Mutations in an antibody Fv against integrase

Target, integrase: MSNISKHYATNKALPEHKRNQVIQSWYEPALRTLSKILAVKEANLRKINRDIKNAAVSRDEFIDALLTDHRTLRHDHASEIITSLYRAGKIRFLGRFIQMNEQGGEV

Starting Fv, with heavy (HC) and light (LC) chains each numbered sequentially: VH: QVQLVQSGAEVKKPGASVKVSCKASGYTFTYYNTHWVRQAPGQGLEWMGYIHPNNGETKYNEKFRGKATMTSDTSASTAYMELSSLRSDDTAVYYCARLDDDSIALDYWGQGTTVTVSS VL: DIVMTQSPSTLSASVGDRVTITCKASQDIIKYVAWYQQKPGKAPKLLISDASKLQSGVPSRFSGSGSGTEFTLTISSLQPDDFATYFCQQDLIQPFTFGQGTKLEIK

Backbone model:
């Protein structure tokens, strides 16, 4: 079971397929947020003449950005969205750092 | 009851190759990276890399780039690691392990596959 | 690569003792350390993640602490089942790296 069941144990749970639909509806907005904060990291790397392929954000930075972009979103929901993006192969975890993953292959 | 079951021990000569399998059960295989860790006799643990079965993404520790090739078969819930051009110093126990998506720790491990390379 | 250095390499102790194993990182890894127990002929078993979060099913006599570059694993009252080799591992950034191990032996 996902971390969402631990957080919402006291509330009536949505059926799993409906919960998955809600989470998947967040993929596009969440990836837009990720793209924005990665672009900032890339711009900073360009300023110091470093390889922009190294641009990455921490999980906390991604959560903070999601909560900033979407005021009604709670921390646990943001965390679950990130987990779902990872499970779907839309993002990669490089230890504690996150990057966009739009296609498979060797990193 | 998460479980990772690896293929049996292998004895190989230098120059040969070996392919170790790691069959997952009790969880959705495509949701998690499968990592590979090596332990030479009497030595510590070395991280080798991972595969994400959903999209086939791999990453290798640079030490093992060109030595190890990680693949998966999602229909069989099985990860594979092939070692090429075996040398005696490739003798080790090779583990597969699941990376937990919350704790970022290796929470379940296969039983290990002993590969012995001798002339 | 981040080097993880454990001390001591070997520790002799008796049932009922309080034991402490130390792990030092070559750079600041915040709290991103996991601890594993390995018995002869067996795979490692996760005990602790995020420096101090006890894995489900692990006895409460195990605890972890630390931040930055120095981390400890403590067993408050050693039991016969605890004689094993213990490894720390950083998961801040790949490649993931392990300490060299601490062998805990019966005195």
């Amino acid at each position: 079971m996902s971390n969402i069941s631990k957080h919402y144990a006291t509330n009536k749970a949505l059926p799993e397929h409906k919960r998955n639909q809600v989470i998947q509806s967040w993929y596009e907005p969440a990836l837009r947020t990720l793209s924005k904060i990665l672009a900032v990291k890339e711009a900073n790397l360009r300023k110091i003449n470093r390889d922009i392929k190294n641009a990455a954000v921490s999980r906390d930075e991604f959560i903070d950005a999601l909560l900033t972009d979407h005021r009604t979103l709670r921390h646990d929901h943001a965390s679950e969205i990130i987990t779902s993006l990872y499970r779907a192969g839309k993002i990669r975890f490089l230890g504690r750092f996150i990057q966009m993953n739009e296609q498979g292959g060797e990193v | 009851q998460v479980q990772l079951v690896q293929s049996g021990a292998e004895v190989k000569k230098p120059g040969a190759s070996v392919k170790v399998s790691c069959k997952a059960s009790g969880y959705t295989f495509t949701y998690y990276n499968t990592h590979w860790v090596r332990q030479a006799p009497g030595q510590g643990l070395e991280w080798m890399g991972y595969i994400h079965p959903n999209n086939g993404e791999t990453k290798y520790n640079e030490k093992f780039r060109g030595k190890a090739t990680m693949t998966s078969d999602t229909s069989a819930s099985t990860a594979y690691m092939e070692l090429s051009s075996l040398r005696s110093d490739d003798t080790a126990v090779y583990y597969c392990a699941r990376l937990d998506d919350d704790s970022i720790a290796l929470d379940y491990w296969g039983q290990g596959t002993t590969v012995t390379v001798s002339s | 690569d981040i080097v993880m250095t454990q001390s001591p390499s070997t520790l002799s102790a008796s049932v009922g003792d309080r034991v402490t194993i130390t792990c030092k990182a070559s750079q600041d890894i915040i709290k991103y350390v996991a601890w594993y127990q390995q018995k002869p002929g067996k795979a490692p078993k996760l005990l602790i993640s995020d420096a101090s979060k006890l894995q489900s099913g692990v006895p409460s006599r195990f605890s972890g602490s630390g931040s930055g570059t120095e981390f400890t694993l403590t067993i408050s009252s050693l039991q016969p089942d605890d004689f094993a080799t213990y490894f720390c591992q950083q998961d801040l950034i790949q490649p993931f790296t392990f300490g060299q191990g601490t062998k805990l032996e019966i005195k």

Every structure and binding outcome here comes from computational prediction, not from measurement.

1. The mutant HC D101L with HC D102W ranks far lower than the starting design. Originally, HC Asp101 lies against target Tyr86 and forms a salt bridge with target Arg87, while HC Asp102 has no steady partner. With two large hydrophobic residues in CDR-H3, the Fv has no reliable placement, and neither mutation can be blamed separately.

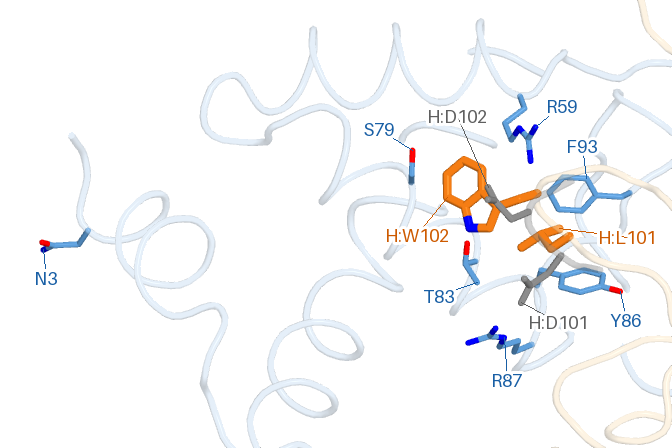
HC D101L and D102W near target Thr83, Tyr86 and Arg87, with old side chains gray, new ones orange and target residues blue. Throughout, dashed lines are the polar contacts of just the one model drawn; the text goes by what most predictions agree on, which may be fewer bonds.

2. Combining HC D101N, HC D102G and LC D50N is predicted to impair binding severely. Three negative charges disappear, including those pairing HC Asp101 with target Arg87 and LC Asp50 with target Arg96. Losing so much charge opposite an arginine-rich surface may be costly, but no dependable pose emerges to confirm this.

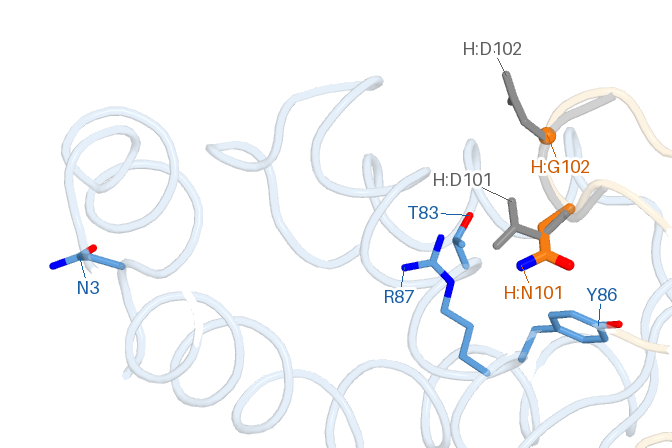
HC D101N and D102G beside target Thr83, Tyr86 and Arg87.

3. HC T58N, HC I104N and LC D91G together underperform badly in silico. Beforehand, the HC Thr58 backbone hydrogen-bonds to target Gly105 and Val107, HC Ile104 rests on target Phe93, Gly95 and Arg96, and LC Asp91 pairs with that arginine. The mutant finds no settled position, perhaps because it gives up both hydrophobic packing and a polar partner around target Arg96.

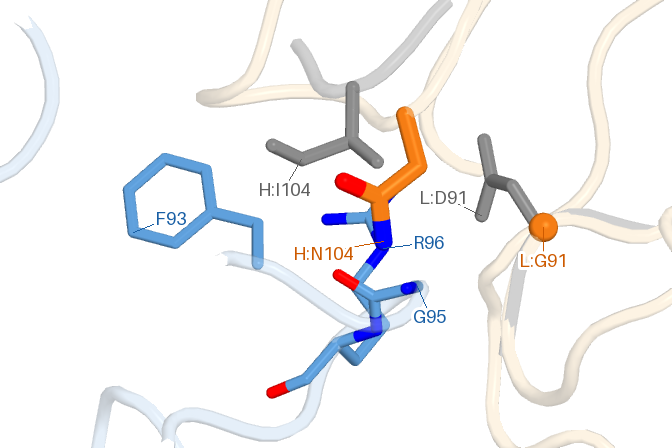
HC I104N and LC D91G, overlaid on the earlier pose, with target Phe93, Gly95 and Arg96.

4. LC Q94W alone ranks far lower. LC Gln94 in CDR-L3 sits against target Leu94, and with tryptophan there the complex cannot be modelled reliably. Although leucine is a hydrophobic neighbour, the rigid indole may be too large for the space that a flexible glutamine occupies.

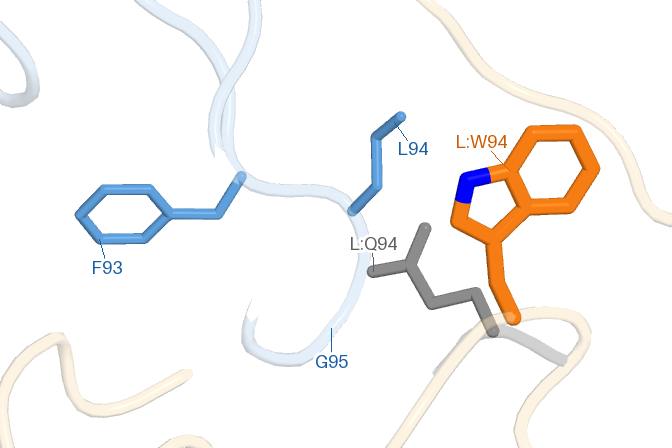
LC Q94W next to target Phe93, Leu94 and Gly95.

5. The mutant HC Y50F, LC Y32W and LC D91H is predicted to impair binding. HC Phe50 remains peripheral, and LC Trp32 leans on target Arg96 as the tyrosine did. At LC 91, the salt bridge to that arginine gives way to a bond between backbones. Hydrogen bonds to target Ala88 and Phe93 appear, while contacts with target Gly104, Gly105 and Val107 thin out. The lost side-chain pairing is one plausible cause.

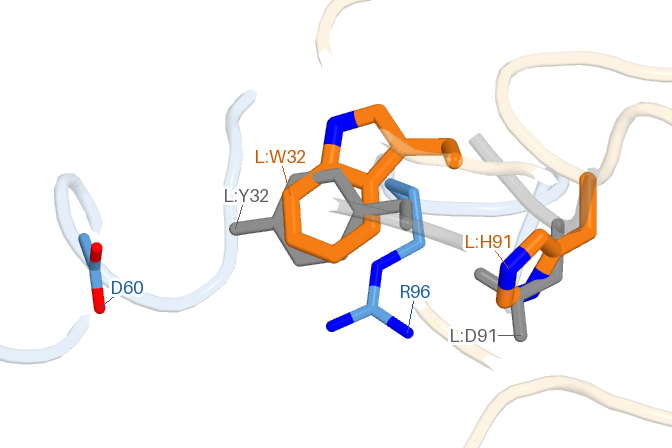
LC D91H and Y32W with target Asp60 and Arg96.

6. HC D101Q plus LC L92M ranks far below the starting design, which is still the best design so far. LC Leu92 had touched target Arg96 and Phe97 and bonded to the arginine's backbone, while HC Asp101 had engaged target Tyr86 and Arg87. Both replacements are longer and more flexible, but without a trustworthy pose the contacts offer no explanation.

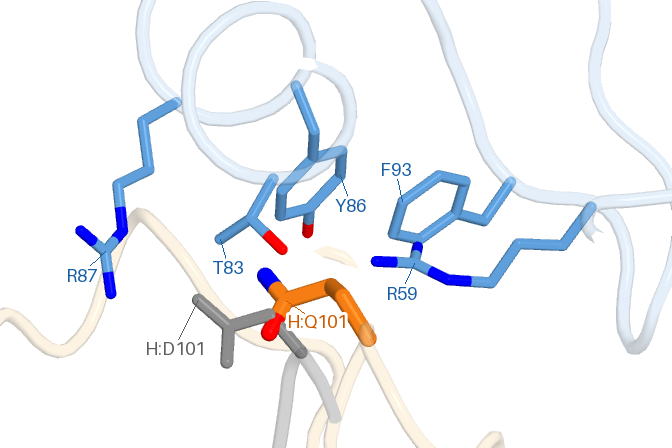
HC D101Q among target Arg59, Thr83, Tyr86 and Arg87.

7. HC D101P is predicted to improve binding and is carried forward. Proline gives up the salt bridge to target Arg87, but nestles against target Thr83, Tyr86 and Phe93, and its backbone accepts a hydrogen bond from target Arg59. Neighbouring HC Asp102 gains a salt bridge to target Arg59 and a hydrogen bond to target Thr83, although CDR-H2 loses packing against target Ala88 and Gly104. The compact ring probably suits this aromatic patch and may hold the loop in a useful shape.

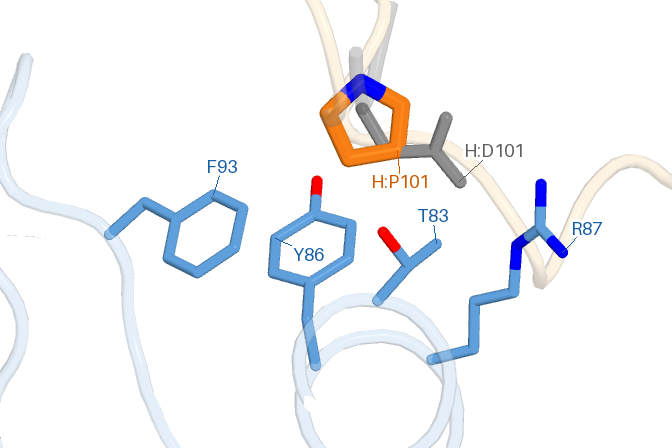
HC D101P with target Thr83, Tyr86, Phe93 and Arg87.

8. LC L92Y ranks about level with the best design so far and is not retained. Like leucine, tyrosine contacts target Arg96 and Phe97 and makes the backbone bond to the arginine. HC Asn54 adds a hydrogen bond to the backbone of target Ala88, with no evident benefit.

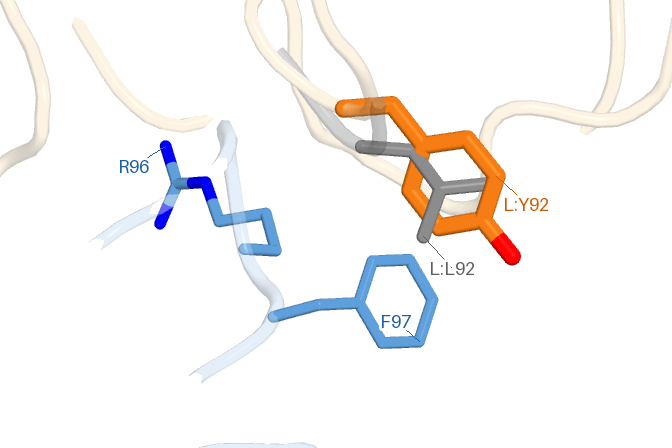
LC L92Y beside target Arg96 and Phe97.

9. HC Y31D with LC L92Y outperforms the best design so far in silico, and both mutations are kept. HC Asp31 still lies against target Arg87 and adds a hydrogen bond to it through its own backbone. LC Tyr92 keeps its backbone bond to target Arg96 but packs only against target Phe97, now joined by LC Ile93, and HC Asn55 regains target Gly104. Since LC L92Y alone is neutral, the gain likely comes from HC Y31D or the pairing, perhaps because an acid suits the nearby arginine.

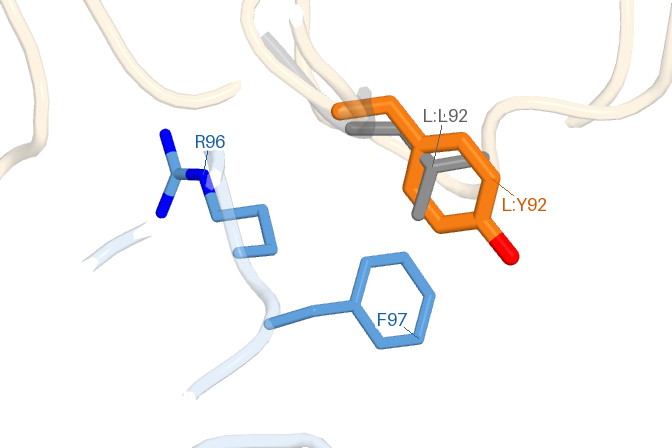
LC L92Y in the double mutant, with target Arg96 and Phe97.

10. A large impairment of binding is predicted for HC H52D, LC Y32Q and LC F96Y together. HC His52 had bonded to the backbone of target Tyr86 and touched target Arg87 and Gly89, while LC Tyr32 covered target Arg96 and LC Phe96 met target Gly95. No convincing complex results. Two rings are removed and a third gains a hydroxyl, so the cause cannot be narrowed down.

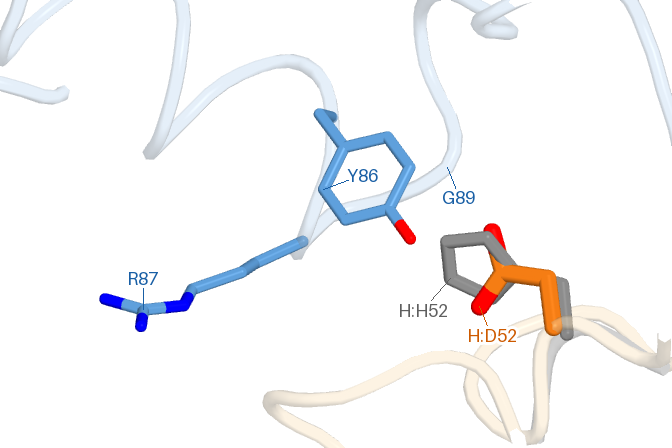
HC H52D, superposed on the earlier pose, near target Tyr86, Arg87 and Gly89.

11. The mutant HC N54V, HC S103T and LC D91N ranks higher and becomes the best design so far. HC Val54 loses the asparagine's bond to the backbone of target Arg87 and only grazes the surface. HC Thr103 preserves a backbone hydrogen bond to target Arg96, LC Asn91 hydrogen-bonds to that arginine in place of the salt bridge, and LC Tyr92 packs against it again. HC Asp102 lets go of target Thr83. No single mutation can take the credit, but a neutral polar partner appears sufficient at LC 91.

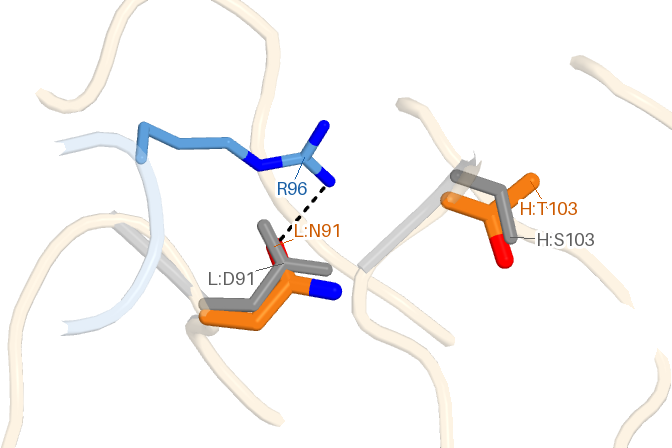
LC D91N and HC S103T around target Arg96.

12. HC H52M with HC E57D underperforms by a wide margin in silico. Methionine loses the histidine's bond to the backbone of target Tyr86 and rests on target Arg92 instead. The shorter HC Asp57 retains the salt bridge to target Arg92, but not the glutamate's packing or its bond to target Asn101. HC Thr58 and HC Arg65 also lose their bonds to target Val107. New contacts from HC Tyr32, Asn33 and Val54 along target Tyr86 to Ala88 apparently do not compensate.

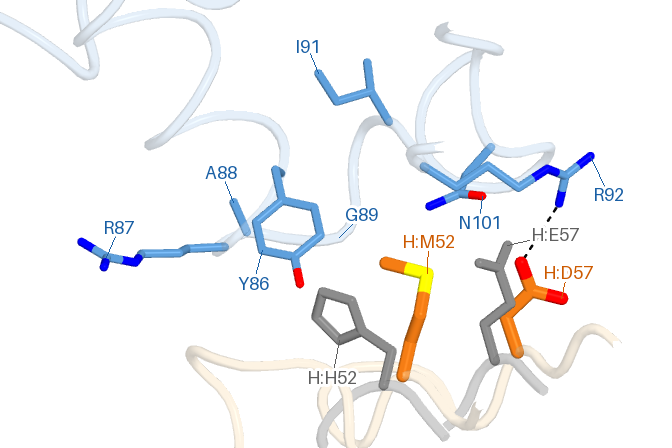
HC E57D and H52M near target Tyr86, Gly89, Arg92 and Asn101.

13. On its own, HC H52M ranks far lower. The methionine merely brushes target Tyr86, Gly89 and nearby residues, without replacing the histidine's hydrogen bond. CDR-H2 also loses bonds to target Gly89, Asn101 and Val107, and HC Lys59 approaches the like-charged target Arg92. Although CDR-H1 gains bonds to target Tyr86 and Arg87, a poorly seated methionine seems to unsettle CDR-H2 in this background.

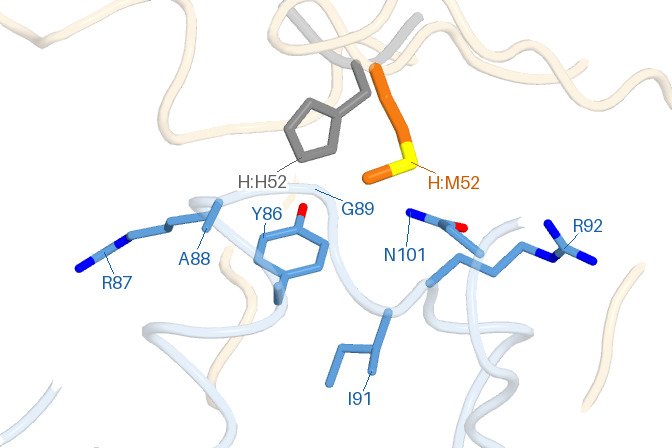
HC H52M with target Tyr86, Gly89, Ile91 and Arg92.

14. HC T30Y, HC V54Y and LC Y92W are jointly predicted to impair binding greatly. HC Thr30 and HC Val54 had only skimmed the surface around target Arg87, whereas LC Tyr92 had engaged target Arg96 and Phe97. Added aromatic bulk may crowd the interface, but the mutant's placement is too uncertain to show where.

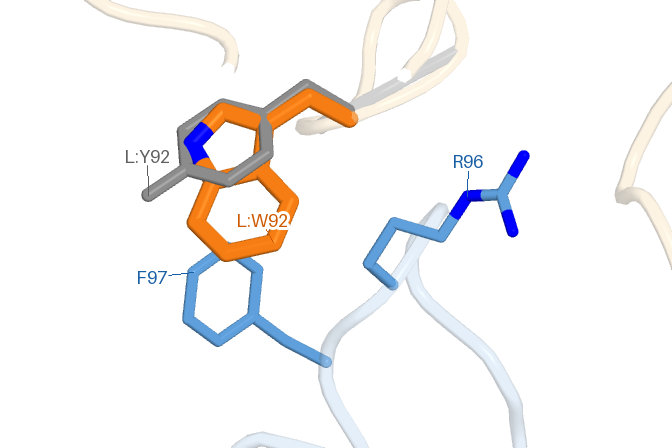
LC Y92W, overlaid on the earlier pose, beside target Arg96 and Phe97.

15. HC N33S, HC H52M and HC E57D together rank higher, and all are kept. HC Ser33 hydrogen-bonds to target Tyr86 through both backbone and side chain, HC Met52 lies against target Tyr86 and Arg87, and HC Asp57 holds the salt bridge to target Arg92. As in mutant 12, HC Tyr32 bonds to target Arg87, HC Val54 meets target Ala88 and the bonds to target Val107 go. Only HC N33S separates the two mutants, so it accounts for the reversal, possibly because the smaller serine leaves room for methionine to settle on target Tyr86.

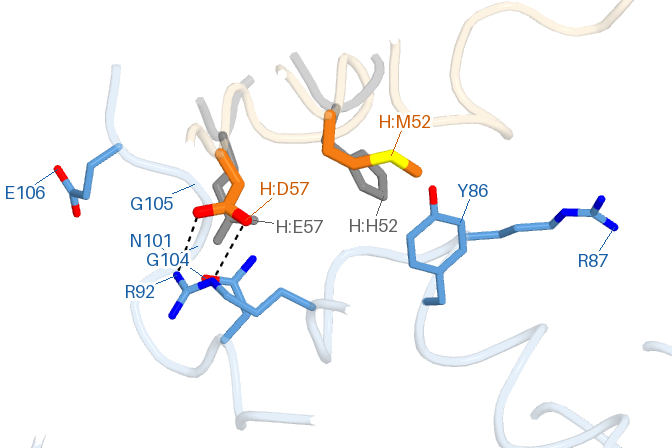
HC E57D and H52M in the triple mutant, with target Tyr86, Arg87 and Arg92.

Mutant 15 is the best design overall and ranks far above the start, with a confidently predicted interface. It carries HC Y31D, N33S, H52M, N54V, E57D, D101P and S103T, along with LC D91N and L92Y.

Final sequence: VH: QVQLVQSGAEVKKPGASVKVSCKASGYTFTDYSTHWVRQAPGQGLEWMGYIMPVNGDTKYNEKFRGKATMTSDTSASTAYMELSSLRSDDTAVYYCARLDPDTIALDYWGQGTTVTVSS VL: DIVMTQSPSTLSASVGDRVTITCKASQDIIKYVAWYQQKPGKAPKLLISDASKLQSGVPSRFSGSGSGTEFTLTISSLQPDDFATYFCQQNYIQPFTFGQGTKLEIK

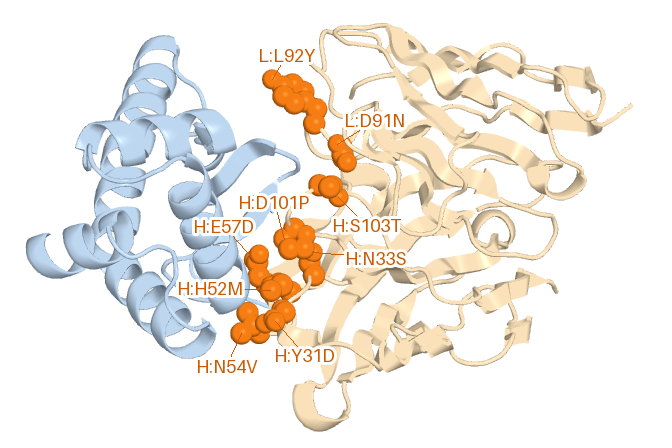
The whole final complex, with the target pale blue, the binder pale orange and side chains that differ from the start as orange spheres.

The predictions favor a binder that holds two patches of integrase. At target Tyr86 and Arg87, they favor proline at HC 101, aspartate at HC 31 and hydrogen-bonding residues at HC 32 and 33. HC 52 suits histidine, or methionine when accompanied by serine at HC 33 and aspartate at HC 57, so these positions are best chosen together. Either acid at HC 57 can pair with target Arg92.

Along target Phe93 to Phe97, the favored designs surround target Arg96 with an acid at LC 50, an aromatic ring at LC 32, a hydrogen-bond acceptor at LC 91 and backbone bonds from HC 103 and LC 92. HC Ile104, LC Phe96 and leucine or tyrosine at LC 92 supply packing. Not every salt bridge is needed, since those at HC 101 and LC 91 can give way to other contacts.

The predictions disfavor tryptophan at LC 94 and methionine at HC 52 while HC 33 remains asparagine. Less certainly, because those mutations come in groups, they also argue against removing several acids or adding several bulky aromatics at once.